The starting design is a 70-residue, three-helix minibinder that sits against the helices, strands and loops of its target, a transcription regulator PadR N-terminal domain-containing protein.

Target sequence: MASTQATSFPAEWLRGLTPLAVISVLASAPMHGYAIGQALEEASIGKVKGGTLYPILAKLEAQNIVNSEWEHADSGPGRKIFTLTEHGKQHATAMKQQWASFANSINQITNNIEG

Starting design: SYLKRRIAELVAEFEQAEKKDRPRIYNQIMTAAYKLVKQKYGDALTLDQALDEAFKIMVAYMENYAANNQ

Predicted structure:
């Protein structure tokens, strides 16, 4: 059983990396917006507010990285379901490789810090 | 107006809510936003167009909340 620990990362890291995290959770399954937010919290990224998450989704949709469709309900307005496009899947693979290279470079440099 | 104030209140509640409560509050926001869309457009929009407009309203209120509550 994995330990769930609340983690507070620097805001600058989260601001730049949340789009990659969003794409990464959508790679596993289509999701509506609050499910995406929940998946990020469960992955210990931190609480991502709707005011951050939904503008990111809109930008990714404008870039044709994600697509959306309405899941209609018998009562109430329904939910918007987000999915990765084929372009989005290719983009996610490229971003994953770029992140791995960047993280390795950062780790090498941080070796200069004592402790 | 009443609906605009209600949407702002619900968005604040959503942003502070526990995970298990977010689906309920989301539905309340979208219901209020949809009513606002119907007041403005009547029957001029398709269901999906009206839902898209309501969704844009919800996102705008969430952006405003974030800007005012860093």
């Amino acid at each position: 059983m994995a330990s769930t620990q609340a983690t507070s990362f620097p805001a600058e890291w989260l601001r730049g990396l949340t789009p990659l995290a969003v794409i990464s959770v959508l790679a596993s399954a289509p999701m509506h917006g609050y499910a995406i937010g929940q998946a990020l919290e469960e992955a210990s990224i931190g609480k991502v507010k709707g005011g951050t998450l939904y503008p990111i989704l809109a930008k990714l949709e404008a870039q044709n990285i994600v697509n959306s469709e309405w899941e209609h309900a018998d009562s109430g307005p329904g939910r918007k379901i987000f999915t990765l496009t084929e372009h989005g899947k290719q983009h996610a693979t490229a971003m994953k490789q770029q992140w791995a290279s960047f993280a390795n470079s950062i780790n090498q440099i941080t070796n200069n810090i004592e402790g | 107006s009443y609906l605009k104030r209600r949407i702002a209140e619900l968005v604040a509640e959503f942003e502070q809510a526990e995970k298990k409560d977010r689906p309920r509050i989301y539905n309340q926001i979208m219901t209020a936003a949809y009513k606002l869309v119907k007041q403005k457009y009547g029957d001029a929009l398709t269901l999906d167009q009206a839902l898209d407009e309501a969704f844009k309203i919800m996102v705008a209120y969430m952006e405003n909340y974030a800007a005012n509550n860093q």

All structures and binding effects here are computed, and none has been tested experimentally. The binder's first helix meets the target's K47 to G51 stretch. Its second runs from target E41 and Y34 toward P77, and its third lies across target H72, W70, K80, Y54 and P55. Each variant is made from and compared with the working design, the best so far.

The variant with F to N at position 55 and A to E at position 66 is predicted to bind better than the start. On helix 3, the smaller asparagine keeps the ring's contact with target W70 but gives up Y54. The alanine only grazed target G51, whereas glutamate rests against it and hydrogen bonds to target T52. Either substitution could be responsible, and both enter the working design.

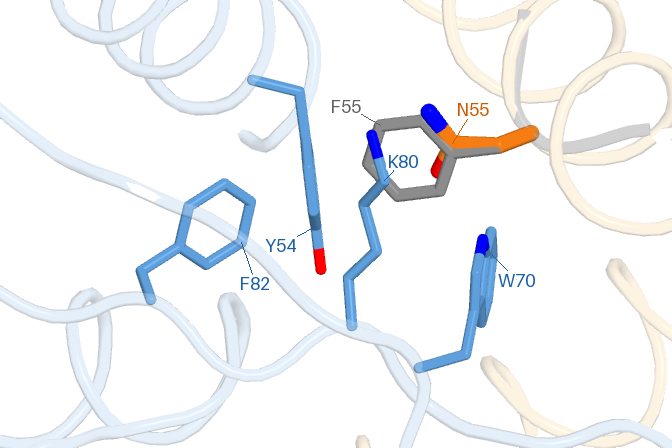
F to N at position 55, with the old side chain gray, the new one orange, and target Y54, W70, K80 and F82 blue. In every panel, a dashed line is a polar contact in that particular model; some don't hold up in repeat predictions, and the text doesn't count them.

In the model, R to W at position 22 outperforms the working design. This helix 2 arginine paired with target E41 but also sat near the positive K47. Tryptophan lies against target Y34, V48, K49, G50 and L53, and binder K19 takes over the E41 salt bridge. Broader packing and less repulsion plausibly explain the gain, and the substitution is kept.

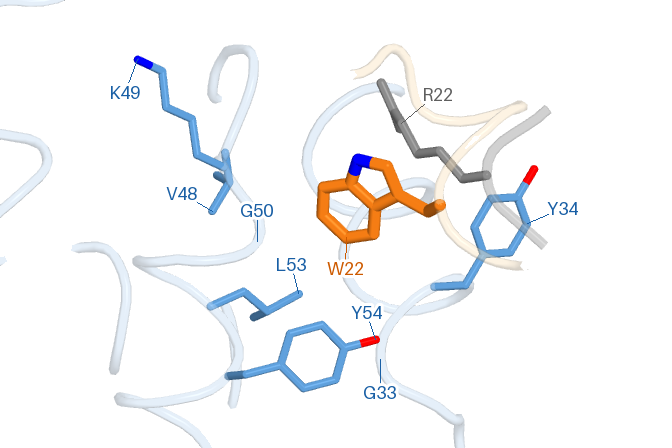
R to W at position 22, among target Y34, V48, K49, G50 and L53.

The binder bearing A to G at position 17 and L to Y at position 47 is predicted to engage less tightly than the working design. The loop glycine adds a backbone hydrogen bond to target K47, while the helix 3 tyrosine keeps leucine's contact with target H72 and bonds to the G76 backbone. Binder F14, however, leaves target G50 and Y54. That loss or glycine's flexibility may outweigh the new bonds, and both substitutions are dropped.

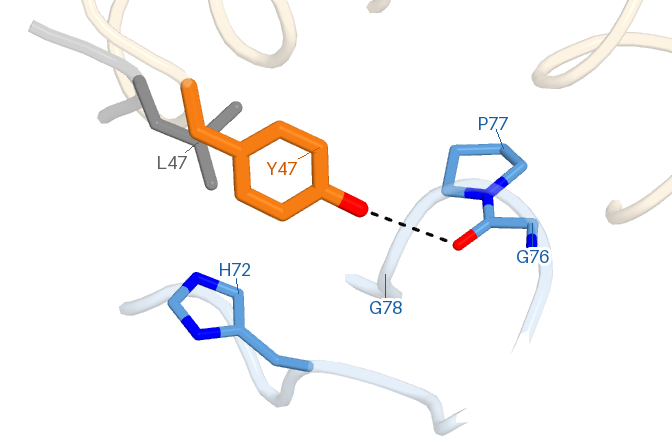
L to Y at position 47, beside target H72, G76 and P77.

With N to R at position 55, the binder is expected to bind far less avidly. In the working design, the asparagine nestles against target W70 and K80. Arginine loses that fit and brings its positive charge close to K80, which suggests repulsion. N55 stays.

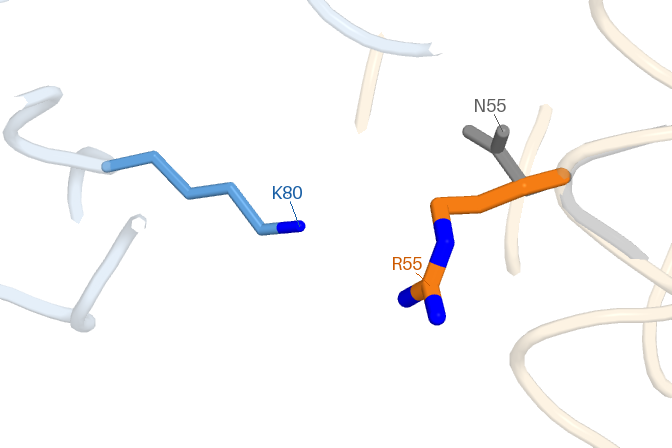
N to R at position 55 near target K80, with the old binder laid onto the new pose.

N to K at position 55 is predicted to be strongly affinity-reducing and is also rejected. No reliable complex emerges, so nothing can be compared with asparagine's contacts at target W70 and K80. A second poor result from a positive side chain is consistent with repulsion by K80.

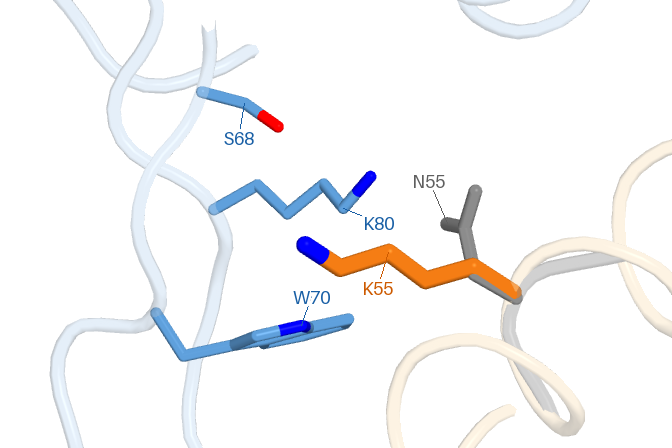
N to K at position 55, laid onto the earlier pose beside target S68, W70 and K80.

According to the prediction, E to L at position 18 leaves binding about the same. The loop glutamate forms a salt bridge with target K47, which leucine only brushes. The bridge seems to add little, as is common for charge pairs that water can reach. The working design keeps E18.

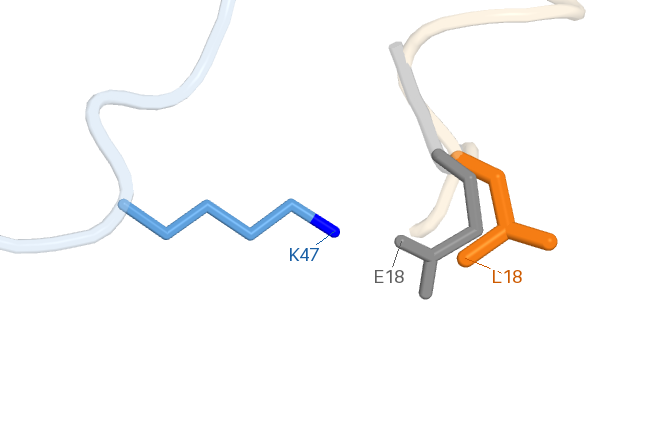
E to L at position 18, next to target K47.

The variant with M to E at position 30 is predicted to bind far worse. This helix 2 methionine lies against target W70 and P77, and the variant cannot be placed with confidence. Those rings likely favor a nonpolar neighbor over a carboxylate, which is costly to strip of water. M30 is retained.

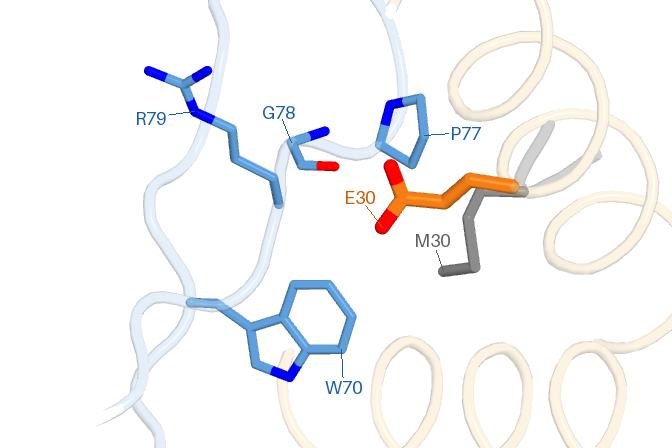
M to E at position 30, superposed on the earlier pose with target W70, P77 and R79.

The modeled variant with L to Q at position 47 and E to S at position 66 performs on par with the working design. Glutamine meets target H72 as leucine does. Binder E66 by now only skims target G51 and T52, so serine, which grazes G51, seems to have little to lose. Neither substitution is adopted.

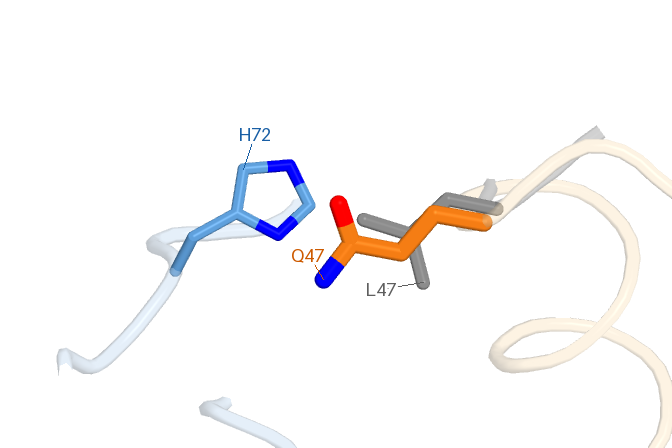
L to Q at position 47, beside target H72.

The binder bearing E to W at position 15 and W to Q at position 22 is expected to engage far less tightly, and is set aside. In the working design, E15 on helix 1 touches target K49 and bonds to the G51 backbone, while W22 spans target Y34, V48 and L53. The variant has no dependable pose. Removing the W22 ring is a plausible cause, but added bulk at position 15 could also contribute.

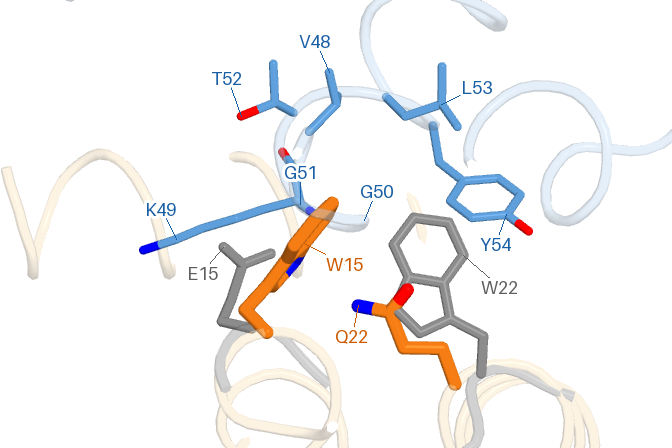
E to W at position 15 and W to Q at position 22, laid onto the earlier pose along target V48 to Y54.

With K to V at position 20, the binder is expected to bind about as avidly as before. The helix 2 lysine scarcely reaches target Y34 and valine makes no lasting contact, so the position appears peripheral. K20 stays.

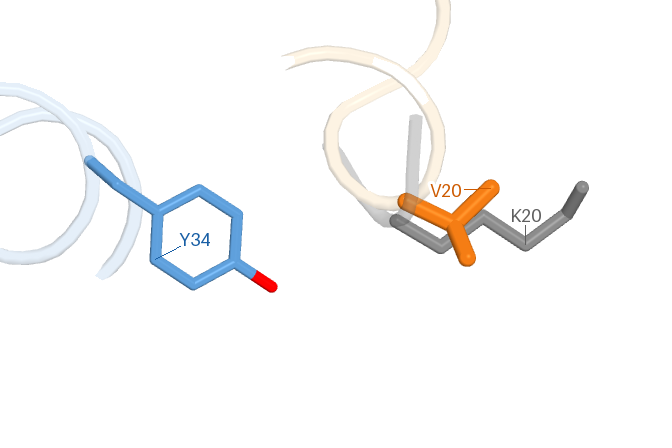
K to V at position 20, with target Y34.

F to V at position 14 is computed to be strongly affinity-reducing. The helix 1 phenylalanine covers target G50 and Y54, whereas valine loses both and only brushes K47. Binder K19 also loses its salt bridge to target E41. Glycine leaves room for a ring to approach the target's backbone, and valine is probably too short to fill that space. F14 is kept.

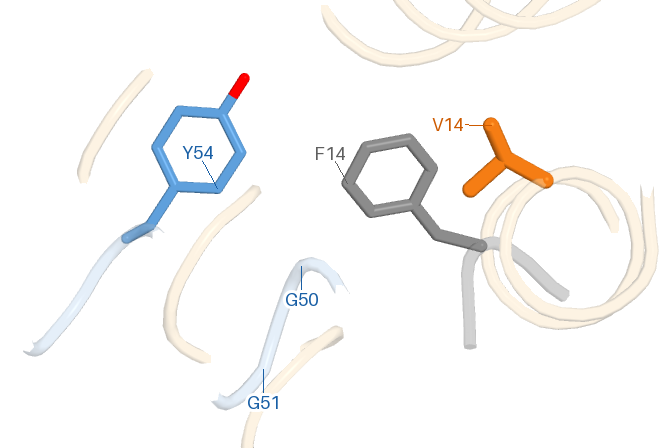
F to V at position 14, near target G50, G51 and Y54.

The prediction has E to K at position 18 binding about the same as the working design, which is unchanged. The salt bridge to target K47 disappears, and lysine finds no steady partner. Tolerance of even a reversed charge strengthens the inference that this bridge is dispensable.

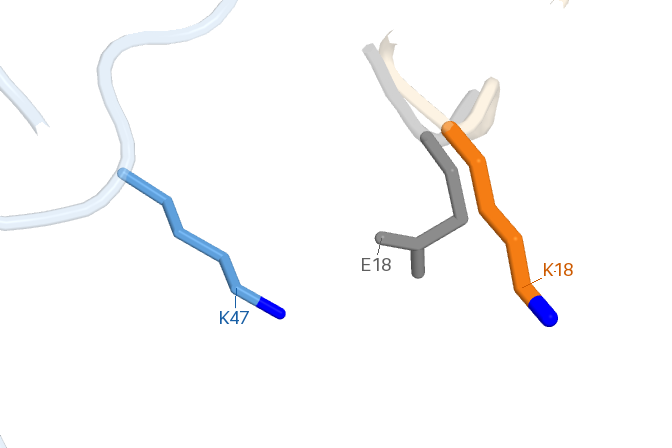
E to K at position 18, with target K47.

The variant with D to N at position 48 is predicted to bind about equally well and is not taken up. On helix 3, both side chains lean on target W70 and hydrogen bond to H72. Shape and hydrogen bonding seem to matter more here than charge.

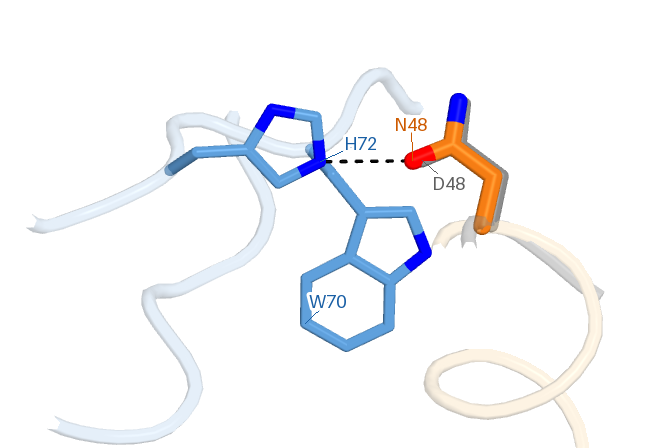
D to N at position 48, beside target W70 and H72.

Against the target, L to K at position 51 is predicted to perform worse than the working design. Lysine retains this helix 3 leucine's contacts with target W70 and P77 and adds a bond to the P77 backbone, but binder L47 and D48 lose their hold on target H72. That loss, or the cost of a charge between nonpolar rings, may exceed the gain. L51 remains.

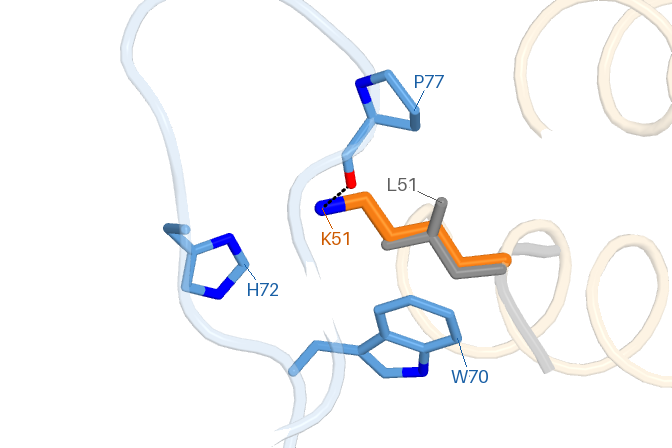
L to K at position 51, among target W70, H72 and P77.

The binder bearing D to Y at position 52 is expected to engage far less tightly. The helix 3 aspartate hydrogen bonds to target W70 and forms a salt bridge with K80, and the variant yields no trustworthy arrangement. Tyrosine cannot supply the charge and may be too bulky, so D52 stays.

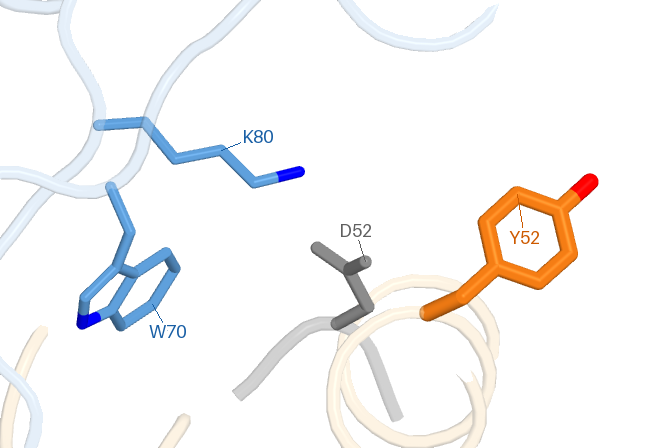
D to Y at position 52, superposed on the earlier pose with target W70 and K80.

With L to K at position 47, the binder is predicted to bind about as avidly as the working design. Lysine rests on target H72 as leucine does, presumably through its hydrocarbon stem. Every residue tried here preserves this contact, and the leucine is left in place.

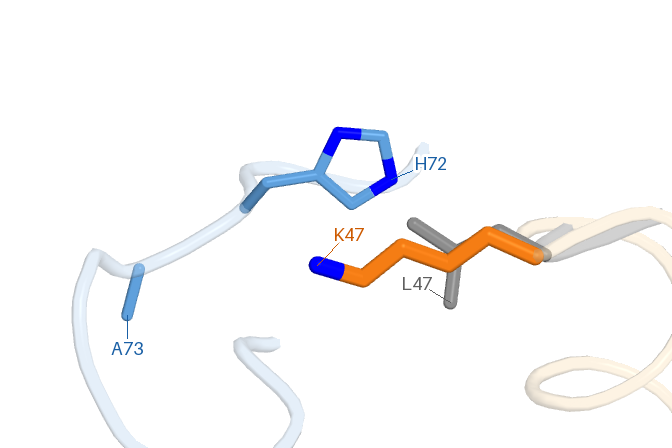
L to K at position 47, near target H72 and A73.

K to L at position 19 is computed to be affinity-enhancing. The helix 2 lysine touched target G37, paired with E41 and bonded to the V48 backbone. Leucine trades the polar links for packing across target Y34, G37, Q38 and E41, and binder W22 now reaches G37 too. A branched nonpolar side chain likely suits the hollow that glycine leaves on this target helix. L19 joins the working design.

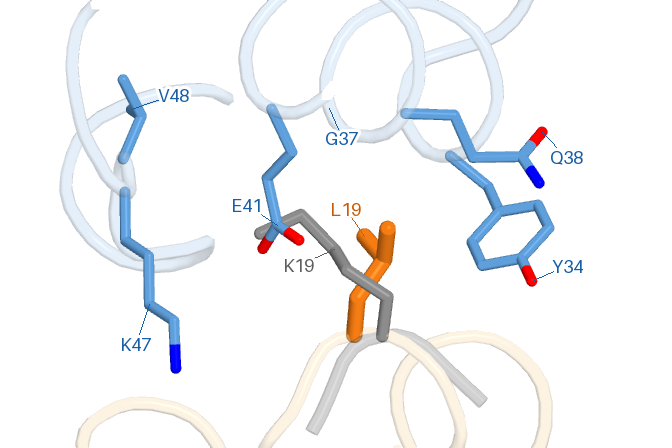
K to L at position 19, facing target Y34, G37, Q38 and E41.

According to the prediction, the variant with E to D at position 15 and D to N at position 48 binds much like the working design. The shorter acid keeps the salt bridge that binder E15 now makes with target K49, and asparagine again preserves the contacts with target W70 and H72. Neither conservative substitution is carried forward.

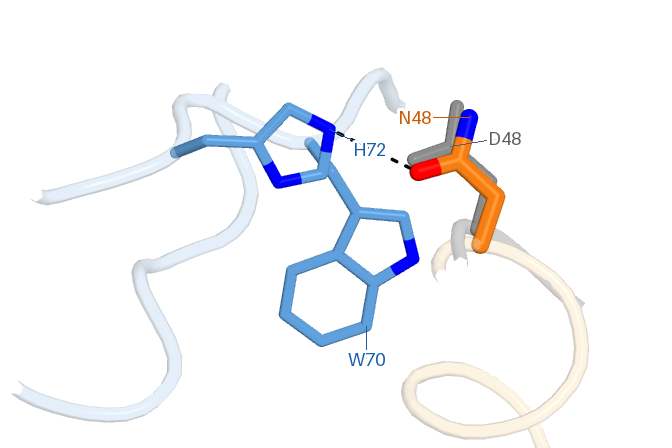
D to N at position 48, with target W70 and H72.

The best design overall carries K to L at position 19, R to W at position 22, F to N at position 55 and A to E at position 66. It is predicted to bind far better than the start, with a confidently modeled interface.

Final design: SYLKRRIAELVAEFEQAELKDWPRIYNQIMTAAYKLVKQKYGDALTLDQALDEANKIMVAYMENYEANNQ

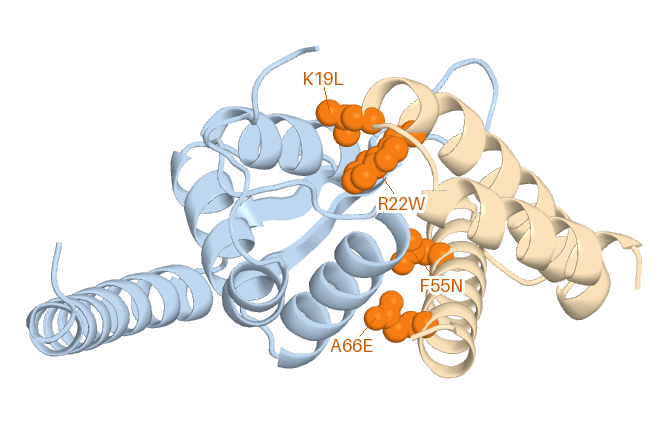
The final complex, with the target pale blue, the binder pale orange and side chains that differ from the start as orange spheres.

The predictions favor a binder that covers two target patches with nonpolar side chains. At the first, the binder's aromatic F14 lies over target G50 and Y54, while its W22 and L19 share the surface around target Y34 and G37. At the second, binder M30 and L51 meet target W70 and P77, flanked by a small acid at position 52 that pairs with target K80 and a neutral residue at position 55. Binder positions 18, 20, 47 and 66 look more permissive, and 15 and 48 accept conservative substitutions.

The models argue against charge at binder positions 30 and 51, a positive residue at 55, a bulky neutral replacement at 52, and shrinking the ring at 14 or, less certainly, 22. Extra hydrogen bonds alone are a poor guide, since the predictions for this target favor close nonpolar packing together with compatible charge beside its K80.